# A minibinder for a bacterial ATPase

The starting design was a 66-residue minibinder that lay against its target, a bacterial ATPase, using two helices and the loop between them.

Target sequence (possibly a single domain of the protein): MREGERRGTVGRESKNPYFEGQKYPEPTVCPRCSLVYHAGRWQKVDEAPSHPVQESHCPACRREIDRYPAGLVVLRGAYLKKHHQEILNIVRNQAASAAAARPLQRIMWVKEGQGEVEIATTNGHLALRIGKAIKSASKGDLTIKRAAEDQLVRVYWERED

Starting binder: NKREELLDFLEEIENAFEKFQSRFEDKVEELDEKGIIDDYEYALLMEFMHELFKEFVKIMEELKSQ

Predicted complex (target, then binder):
């Protein structure tokens, strides 16, 4: 159990334990990734604040610690095997693009095996961007699924030839 | 047949909802990227959309189970 996650905000507004819109005292610093909550945003800073009001894991680190993604991308097909490095470069480029402006949008893991690549993200939009970027560059079949029982955006891309 | 016509309509509505949801989320992302909304507003809008989706699915499943 993480100390910063016992704040009462979730109990008032949302039953979602990963509701990311908590209002934190400013400045709050994430002890894992060093993002600073200031001006209503988790953001990167050049210098750590001297006296943070508190430490609390940012929403992205909470998901990483719990291994609870908001997005999942599954890549399949013979084309993937032939063009593995090219496709993974697209994935890395999307993550790098997000990291600069959207520090809460991260890749959590990339798992490879059995002819598949699975990419987990802290944010559903990043998963969508990855899938769409691969579809745009490499064609194939893109399927996006959402389920009511969870807030996980599932993105499937497949190309055999 | 009458049942098939209803199911076709529900599929049409599900497709329309998916397009609406995508447009909504794309706009929220745009507003966030431009700094027009903060992290709280971003999360509130996304939670609203998810709650709306849950209720929509509940009703669609009820209609299909009749």
């Amino acid at each position: 159990m993480r100390e910063g996650e016992r704040r009462g905000t979730v109990g008032r507004e949302s039953k979602n334990p990963y509701f990311e819109g908590q209002k934190y005292p400013e400045p709050t610093v994430c002890p894992r990734c060093s993002l600073v909550y200031h001006a209503g945003r988790w953001q990167k800073v050049d210098e750590a604040p001297s006296h943070p009001v508190q430490e609390s894991h940012c929403p992205a680190c909470r998901r990483e610690i719990d291994r609870y993604p908001a997005g999942l991308v599954v890549l399949r097909g013979a084309y993937l095997k032939k063009h593995h490095q090219e496709i993974l470069n697209i994935v890395r480029n999307q993550a790098a693009s997000a990291a600069a402006a959207r520090p809460l949008q991260r890749i959590m893991w990339v798992k490879e095996g059995q002819g598949e690549v699975e990419i987990a993200t802290t944010n559903g939009h990043l998963a969508l961007r990855i899938g769409k970027a691969i579809k745009s560059a490499s064609k194939g079949d893109l399927t996006i699924k959402r389920a009511a029982e969870d807030q996980l955006v599932r993105v499937y891309w497949e190309r055999e030839d | 047949n009458k049942r098939e016509e209803l199911l076709d309509f529900l599929e049409e509505i599900e497709n329309a909802f998916e397009k609406f949801q995508s447009r909504f989320e794309d706009k929220v992302e745009e507003l966030d990227e431009k700094g027009i909304i903060d992290d709280y507003e971003y999360a509130l809008l996304m939670e609203f959309m998810h709650e709306l989706f849950k209720e929509f699915v509940k009703i669609m499943e009820e209609l299909k189970s009749q």

On the binder's first helix, Glu25, Glu29 and Asp32 formed salt bridges with target arginines. Binder Asp39 opened the second helix with hydrogen bonds to the backbone of target Gly40 and Trp42, and that helix continued past target Phe19 toward target Arg146 and Ala148.

All structures and binding outcomes here came from computational prediction rather than measurement. Each mutant was compared with the parent sequence, meaning the best binder up to that point.

1. L44Q left predicted affinity about the same. Binder Leu44, on the second helix, only grazed target Phe19, whereas glutamine rested against the ring. The closer contact brought no clear benefit, and leucine was retained.

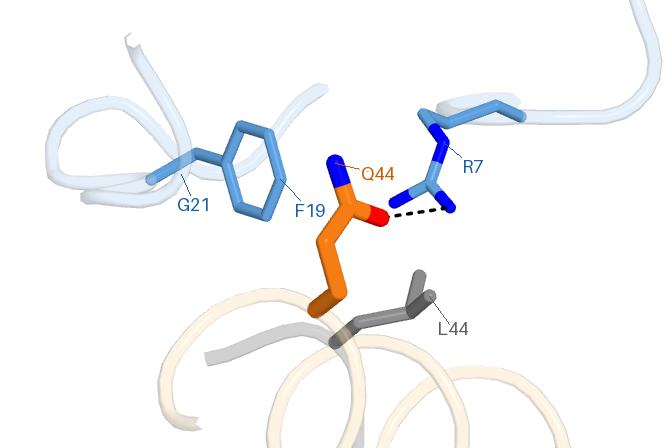
L44Q beside target Phe19 and Gly21, with the old side chain in gray, the new one in orange and target residues in blue. The close-ups each come from a single predicted structure, whose polar contacts are dashed; the text goes by what most predictions agree on, which may be fewer bonds.

2. A43L ranked level with the parent sequence and was not kept. Binder Ala43 touched target Phe19 and Glu20, while the larger leucine touched only Phe19. The site appeared to accept extra hydrophobic bulk without rewarding it.

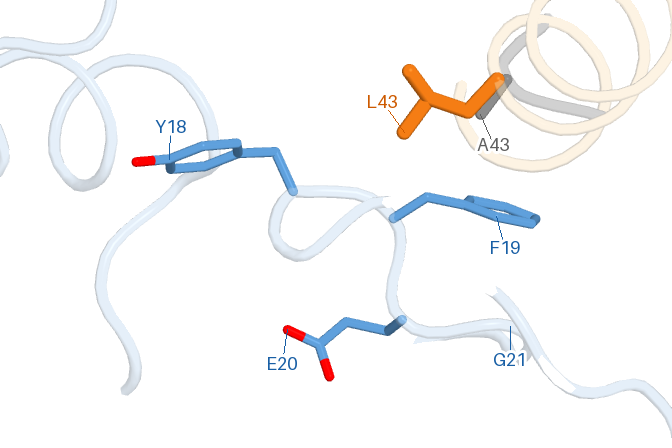
A43L with target Tyr18, Phe19, Glu20 and Gly21.

3. H50W was predicted to bind more tightly. Binder His50, on the second helix, had leaned only on target Gln151; tryptophan kept that contact and spread across target Arg146, Ala148, Leu152 and Val153. Its broad indole ring probably buried surface that histidine could not reach. H50W was carried forward.

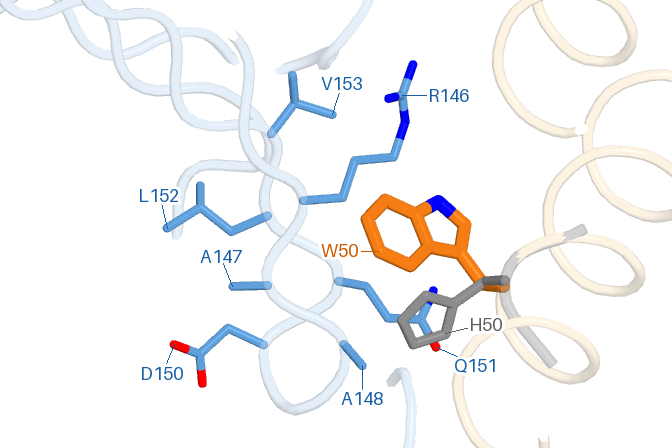
H50W with target Arg146, Ala148, Gln151, Leu152 and Val153.

4. With F24Y+E47Q+W50H+F53Y, predicted affinity fell sharply. Histidine at binder position 50 gave up the contacts with target Arg146, Leu152 and Val153, and binder Gln47 kept a hydrogen bond to target Gln151 but lost target Asn16 and Phe19. Binder Tyr53 added a hydrogen bond to the target backbone, while position 24 stayed off the interface. Undoing the tryptophan probably contributed, though the four effects could not be separated.

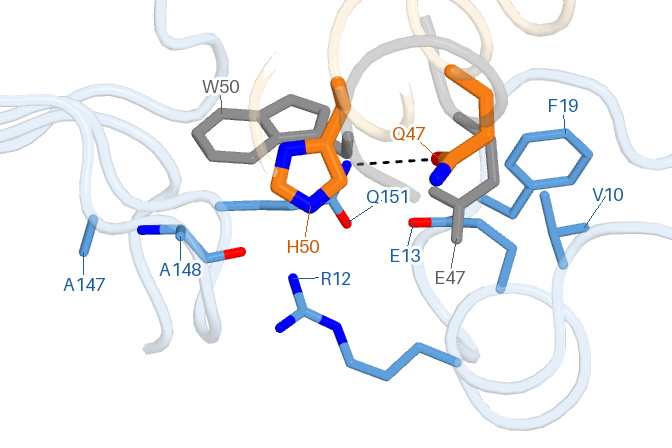
W50H and E47Q with target Phe19, Ala148 and Gln151.

5. N1G+E29D+D32Y+Y40L raised predicted affinity and became the parent sequence. Binder Asp29 kept the salt bridge to target Arg102, added one to target Arg129 and hydrogen-bonded to target Gln105. Binder Tyr32 lay against target Arg41 and Arg102 in place of two salt bridges, a plausible exchange because aromatic rings pair well with arginine's flat, charged end. Binder Leu40 touched target Phe19 and Gly21, where tyrosine had covered Gly21 through Lys23, and position 1 remained out of contact. No single substitution could be credited.

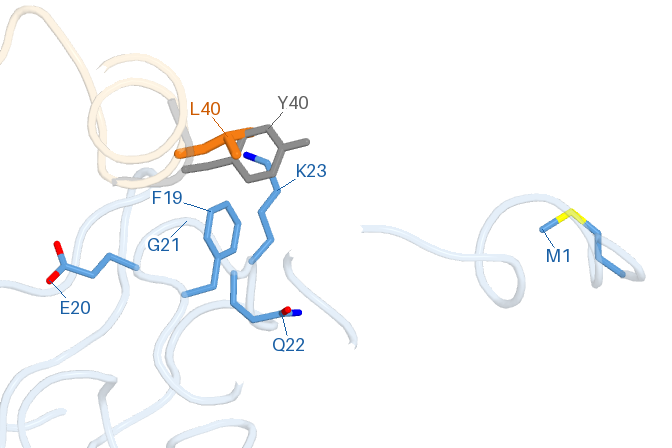
Y40L with target Phe19, Gly21, Gln22 and Lys23.

6. E18A+E25W+Y32E+E47D ranked far lower. Binder positions 18 and 25 both lost salt bridges to target Arg146, although Trp25 rested against it, and the shorter binder Asp47 lost the bridge to target Arg12. Binder Glu32 paired with target Arg102 but let go of target Arg41. Loosening the hold on several arginines at once may explain the drop.

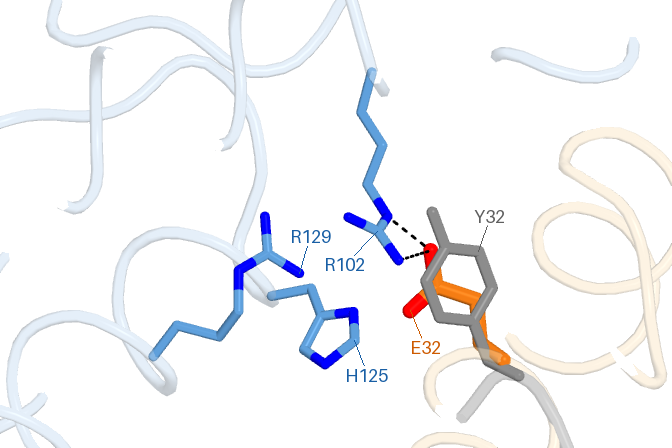
Y32E with target Arg102, His125 and Arg129, the old binder laid onto the new pose.

7. L44Q, now on the newer parent sequence, again made no appreciable difference to predicted affinity. Neither leucine nor glutamine held a lasting contact with the target, suggesting that this position contributed little to the interface. Leucine stayed.

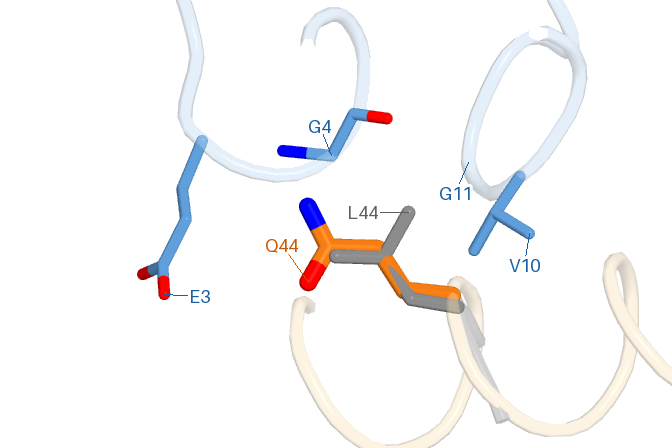
L44Q with target Glu3, Gly4, Val10 and Gly11.

8. E25L+D29L was predicted to bind much more weakly. Both leucines on the first helix still touched the target, but binder position 25 lost its salt bridge to target Arg146, and position 29 lost those to target Arg102 and Arg129 along with the hydrogen bond to target Gln105. Hydrophobic contact was apparently a poor substitute for charge pairing on this basic surface.

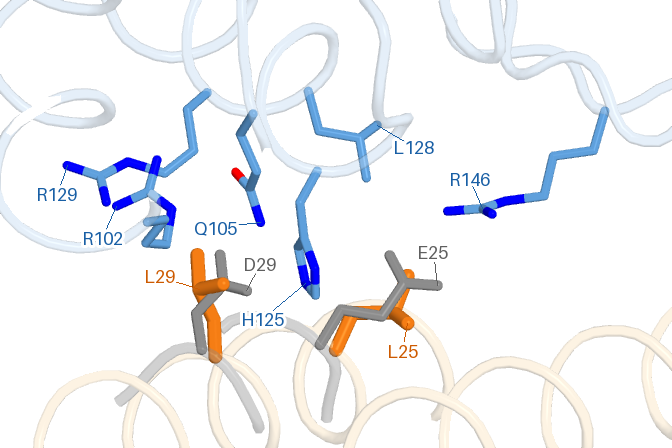
D29L and E25L with target Arg102, His125, Arg129 and Arg146.

9. Predicted affinity decreased with L40I. Binder Leu40 had reached both Phe19 and Gly21 in a target loop; isoleucine reached only the glycine, and the binder shifted on the target. Isoleucine branches next to the backbone, which may have suited this spot less well despite its equal size and similar hydrophobicity.

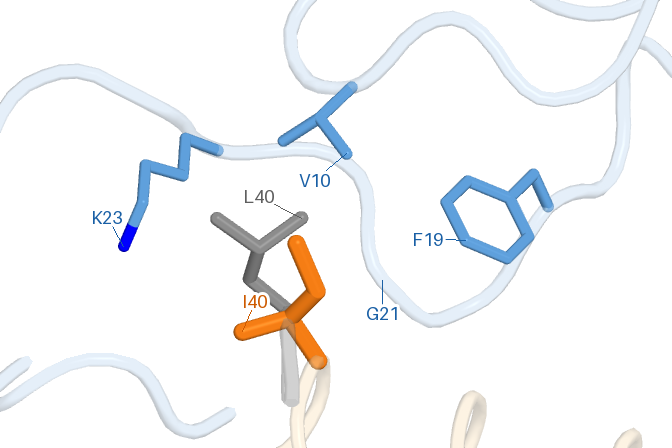
L40I with target Phe19, Gly21 and Lys23.

10. W50M+K54M ranked about the same and was not adopted. Binder Met50 held on to target Arg146 and Val153 but covered less than tryptophan had. Binder Met54 lay along the target strand from Ile144 to Arg146, whereas lysine had touched target Ala148. Gains by one flexible hydrophobic side chain may have offset losses by the other.

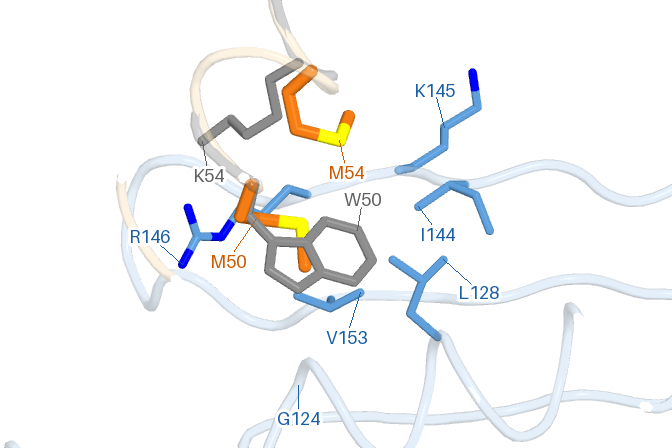
W50M and K54M with target Ile144, Lys145, Arg146 and Val153, the old binder laid onto the new pose.

11. For S22T+E25F+D29L+D39A, predicted affinity fell steeply. The binder could not be placed reliably, so no new contacts could be read. In the parent sequence, binder Ser22 only brushed the target, but Glu25 and Asp29 paired with target arginines and Asp39 bonded to the backbone of target Trp42. Removing three acidic groups together probably cost the binder much of what positioned it.

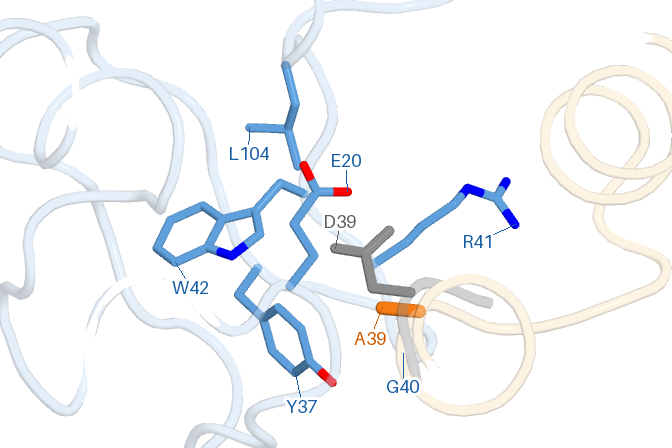
D39A with target Gly40, Arg41 and Trp42.

12. Predicted affinity increased with E25N+K54E, and both substitutions were carried forward. Binder Asn25 still touched target His125 but gave up the hydrogen bond to it and the salt bridge to target Arg146. Binder Glu54 kept lysine's contact with target Ala148 and formed its own bridge to Arg146, so that arginine now paired with the second helix instead of the first. Reversing a positive charge near an arginine plausibly helped, although neither substitution was tested alone.

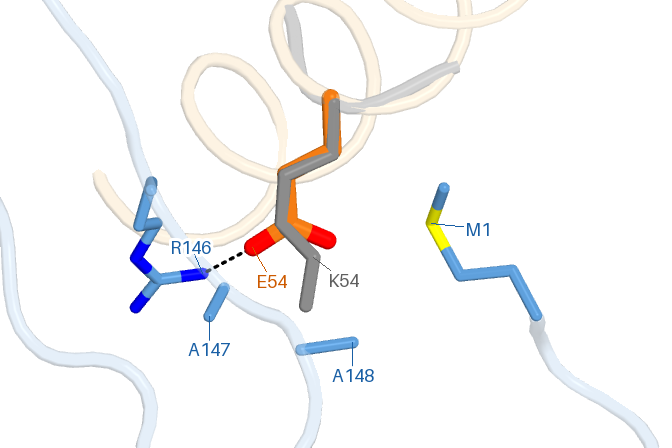
K54E with target Arg146, Ala147 and Ala148, the old binder laid onto the new pose.

13. A43L+E47P+E51K+E54D ranked much lower. Binder Pro47 lost the salt bridge to target Arg146, and binder Phe53 came away from the same target strand. Binder Lys51 brought a positive charge near that arginine, while Asp54 kept its bridge and Leu43 added contact with target Glu20. Proline lacks the backbone hydrogen that a helix needs, so distortion of the second helix was a likely but unproven cause.

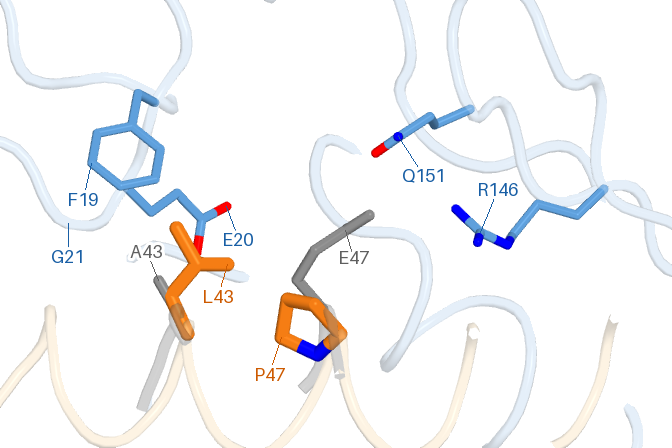
A43L and E47P with target Phe19, Glu20 and Arg146.

14. Y32E+D39M was predicted to bind far more weakly, and no trustworthy model of the complex emerged. In the parent sequence, binder Tyr32 lay against target Arg41 and Arg102, and binder Asp39 gripped the target from Gly40 to Trp42. Glutamate offers no ring, and methionine cannot reproduce aspartate's side-chain hydrogen bonding, so either substitution or both may have loosened this end of the binder.

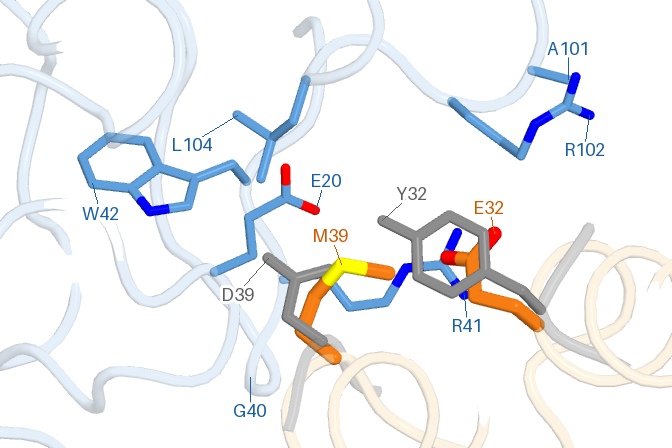
D39M and Y32E with target Gly40, Arg41, Trp42 and Arg102, the mutant laid onto the earlier design's pose.

15. Predicted affinity held steady with L40Y. Binder Tyr40 preserved leucine's contacts with target Phe19, Gly21 and Lys23 and also reached target Arg12. The extra reach brought no clear advantage, so leucine remained.

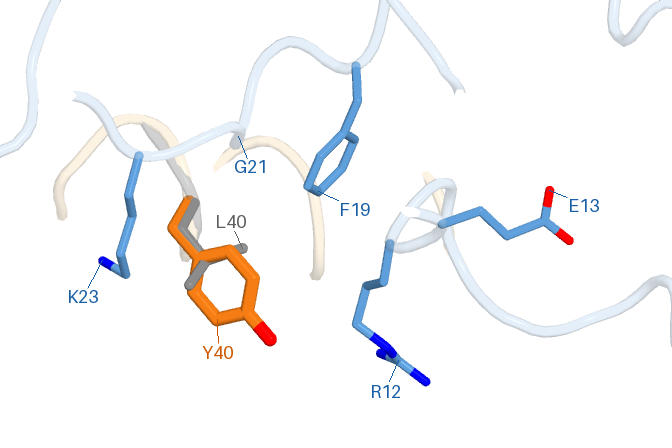
L40Y with target Arg12, Phe19, Gly21 and Lys23.

16. L40F+E54D ranked alongside the parent sequence without replacing it. Binder Phe40 touched the same target loop residues as leucine, and binder Asp54 lost target Ala148 but kept the salt bridge to target Arg146. Both substitutions seemed to preserve the chemistry that mattered.

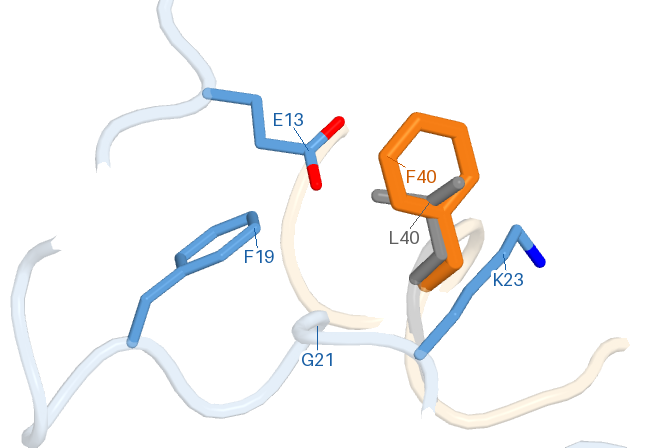
L40F with target Phe19, Gly21 and Lys23.

17. L44F+E47D+E51G+F53N was predicted to bind more weakly. Binder Phe53 had covered target Ile144, Lys145 and Arg146, and asparagine made no lasting contact there. Binder Asp47 kept its salt bridge, Phe44 stayed clear of the target, and Gly51 hardly met it. The missing aromatic ring offered one explanation, and glycine's tendency to destabilize helices another.

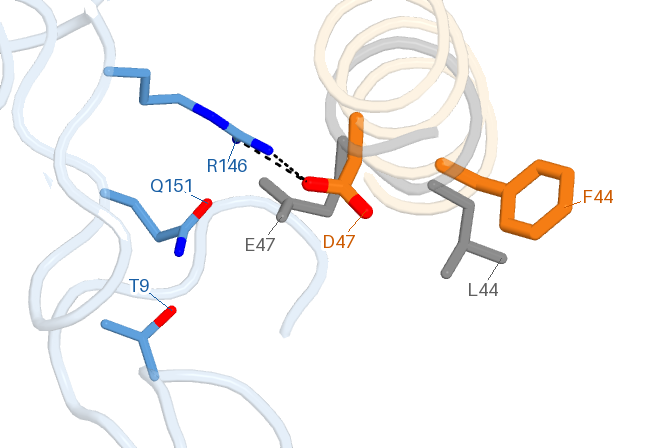
E47D and L44F with target Thr9, Arg146 and Gln151.

18. D29Q+W50Y brought a large decrease in predicted affinity. Neutral Gln29 on the binder lost the salt bridges to target Arg102 and Arg129 and only rested on target His125. Binder Tyr50 gained a hydrogen bond to that histidine's backbone but lost tryptophan's contacts with target Leu128 and Ile144. Charge pairing and hydrophobic burial both appeared to suffer, in unknown proportions.

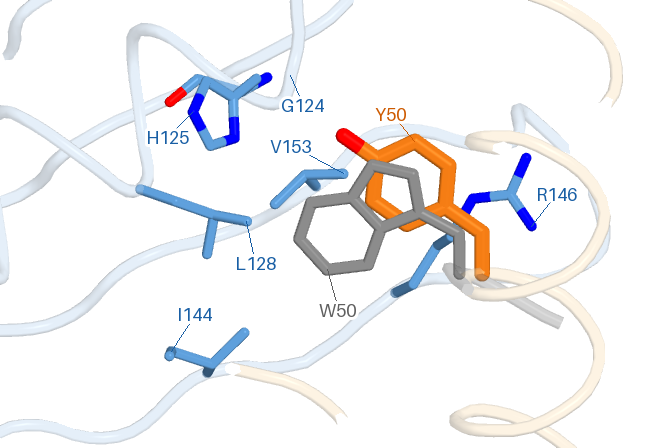
W50Y with target His125, Leu128, Ile144, Arg146 and Val153.

The best design was mutant 12, which carried N1G+E25N+E29D+D32Y+Y40L+H50W+K54E relative to the starting design. It ranked far higher than the start, and its interface was predicted with confidence.

Final binder: GKREELLDFLEEIENAFEKFQSRFNDKVDELYEKGIIDDLEYALLMEFMWELFEEFVKIMEELKSQ

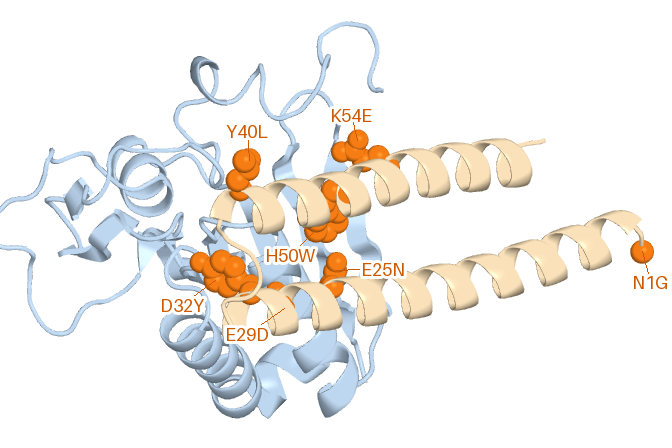
The final complex, with the target in pale blue, the binder in pale orange and the side chains that differ from the start as orange spheres.

The predictions favored acidic side chains facing the target's arginines: binder Asp29 between target Arg102 and Arg129, and acids at binder positions 47 and 54 beside target Arg146. With Glu54 present, position 25 did not need a charge. Near the binder's loop, the favored design held Tyr32 against target Arg41 and Arg102, and Asp39 against the target backbone. Support for all of these came from combined substitutions.

The predictions also favored large hydrophobic side chains on the second helix. Binder Trp50, the only substitution to improve the ranking on its own, ended up over target Leu128, Ile144, Arg146 and Val153 with binder Phe53 alongside, although methionine served about equally well when paired with K54M. Binder position 40 accepted leucine, tyrosine or phenylalanine against target Phe19, while the single substitutions at 43 and 44 mattered little.

The predictions disfavored isoleucine at position 40, as well as the combinations that removed the acid at 29 or 39, put glutamate at 32, lost the ring at 53, or placed proline or glycine within the second helix.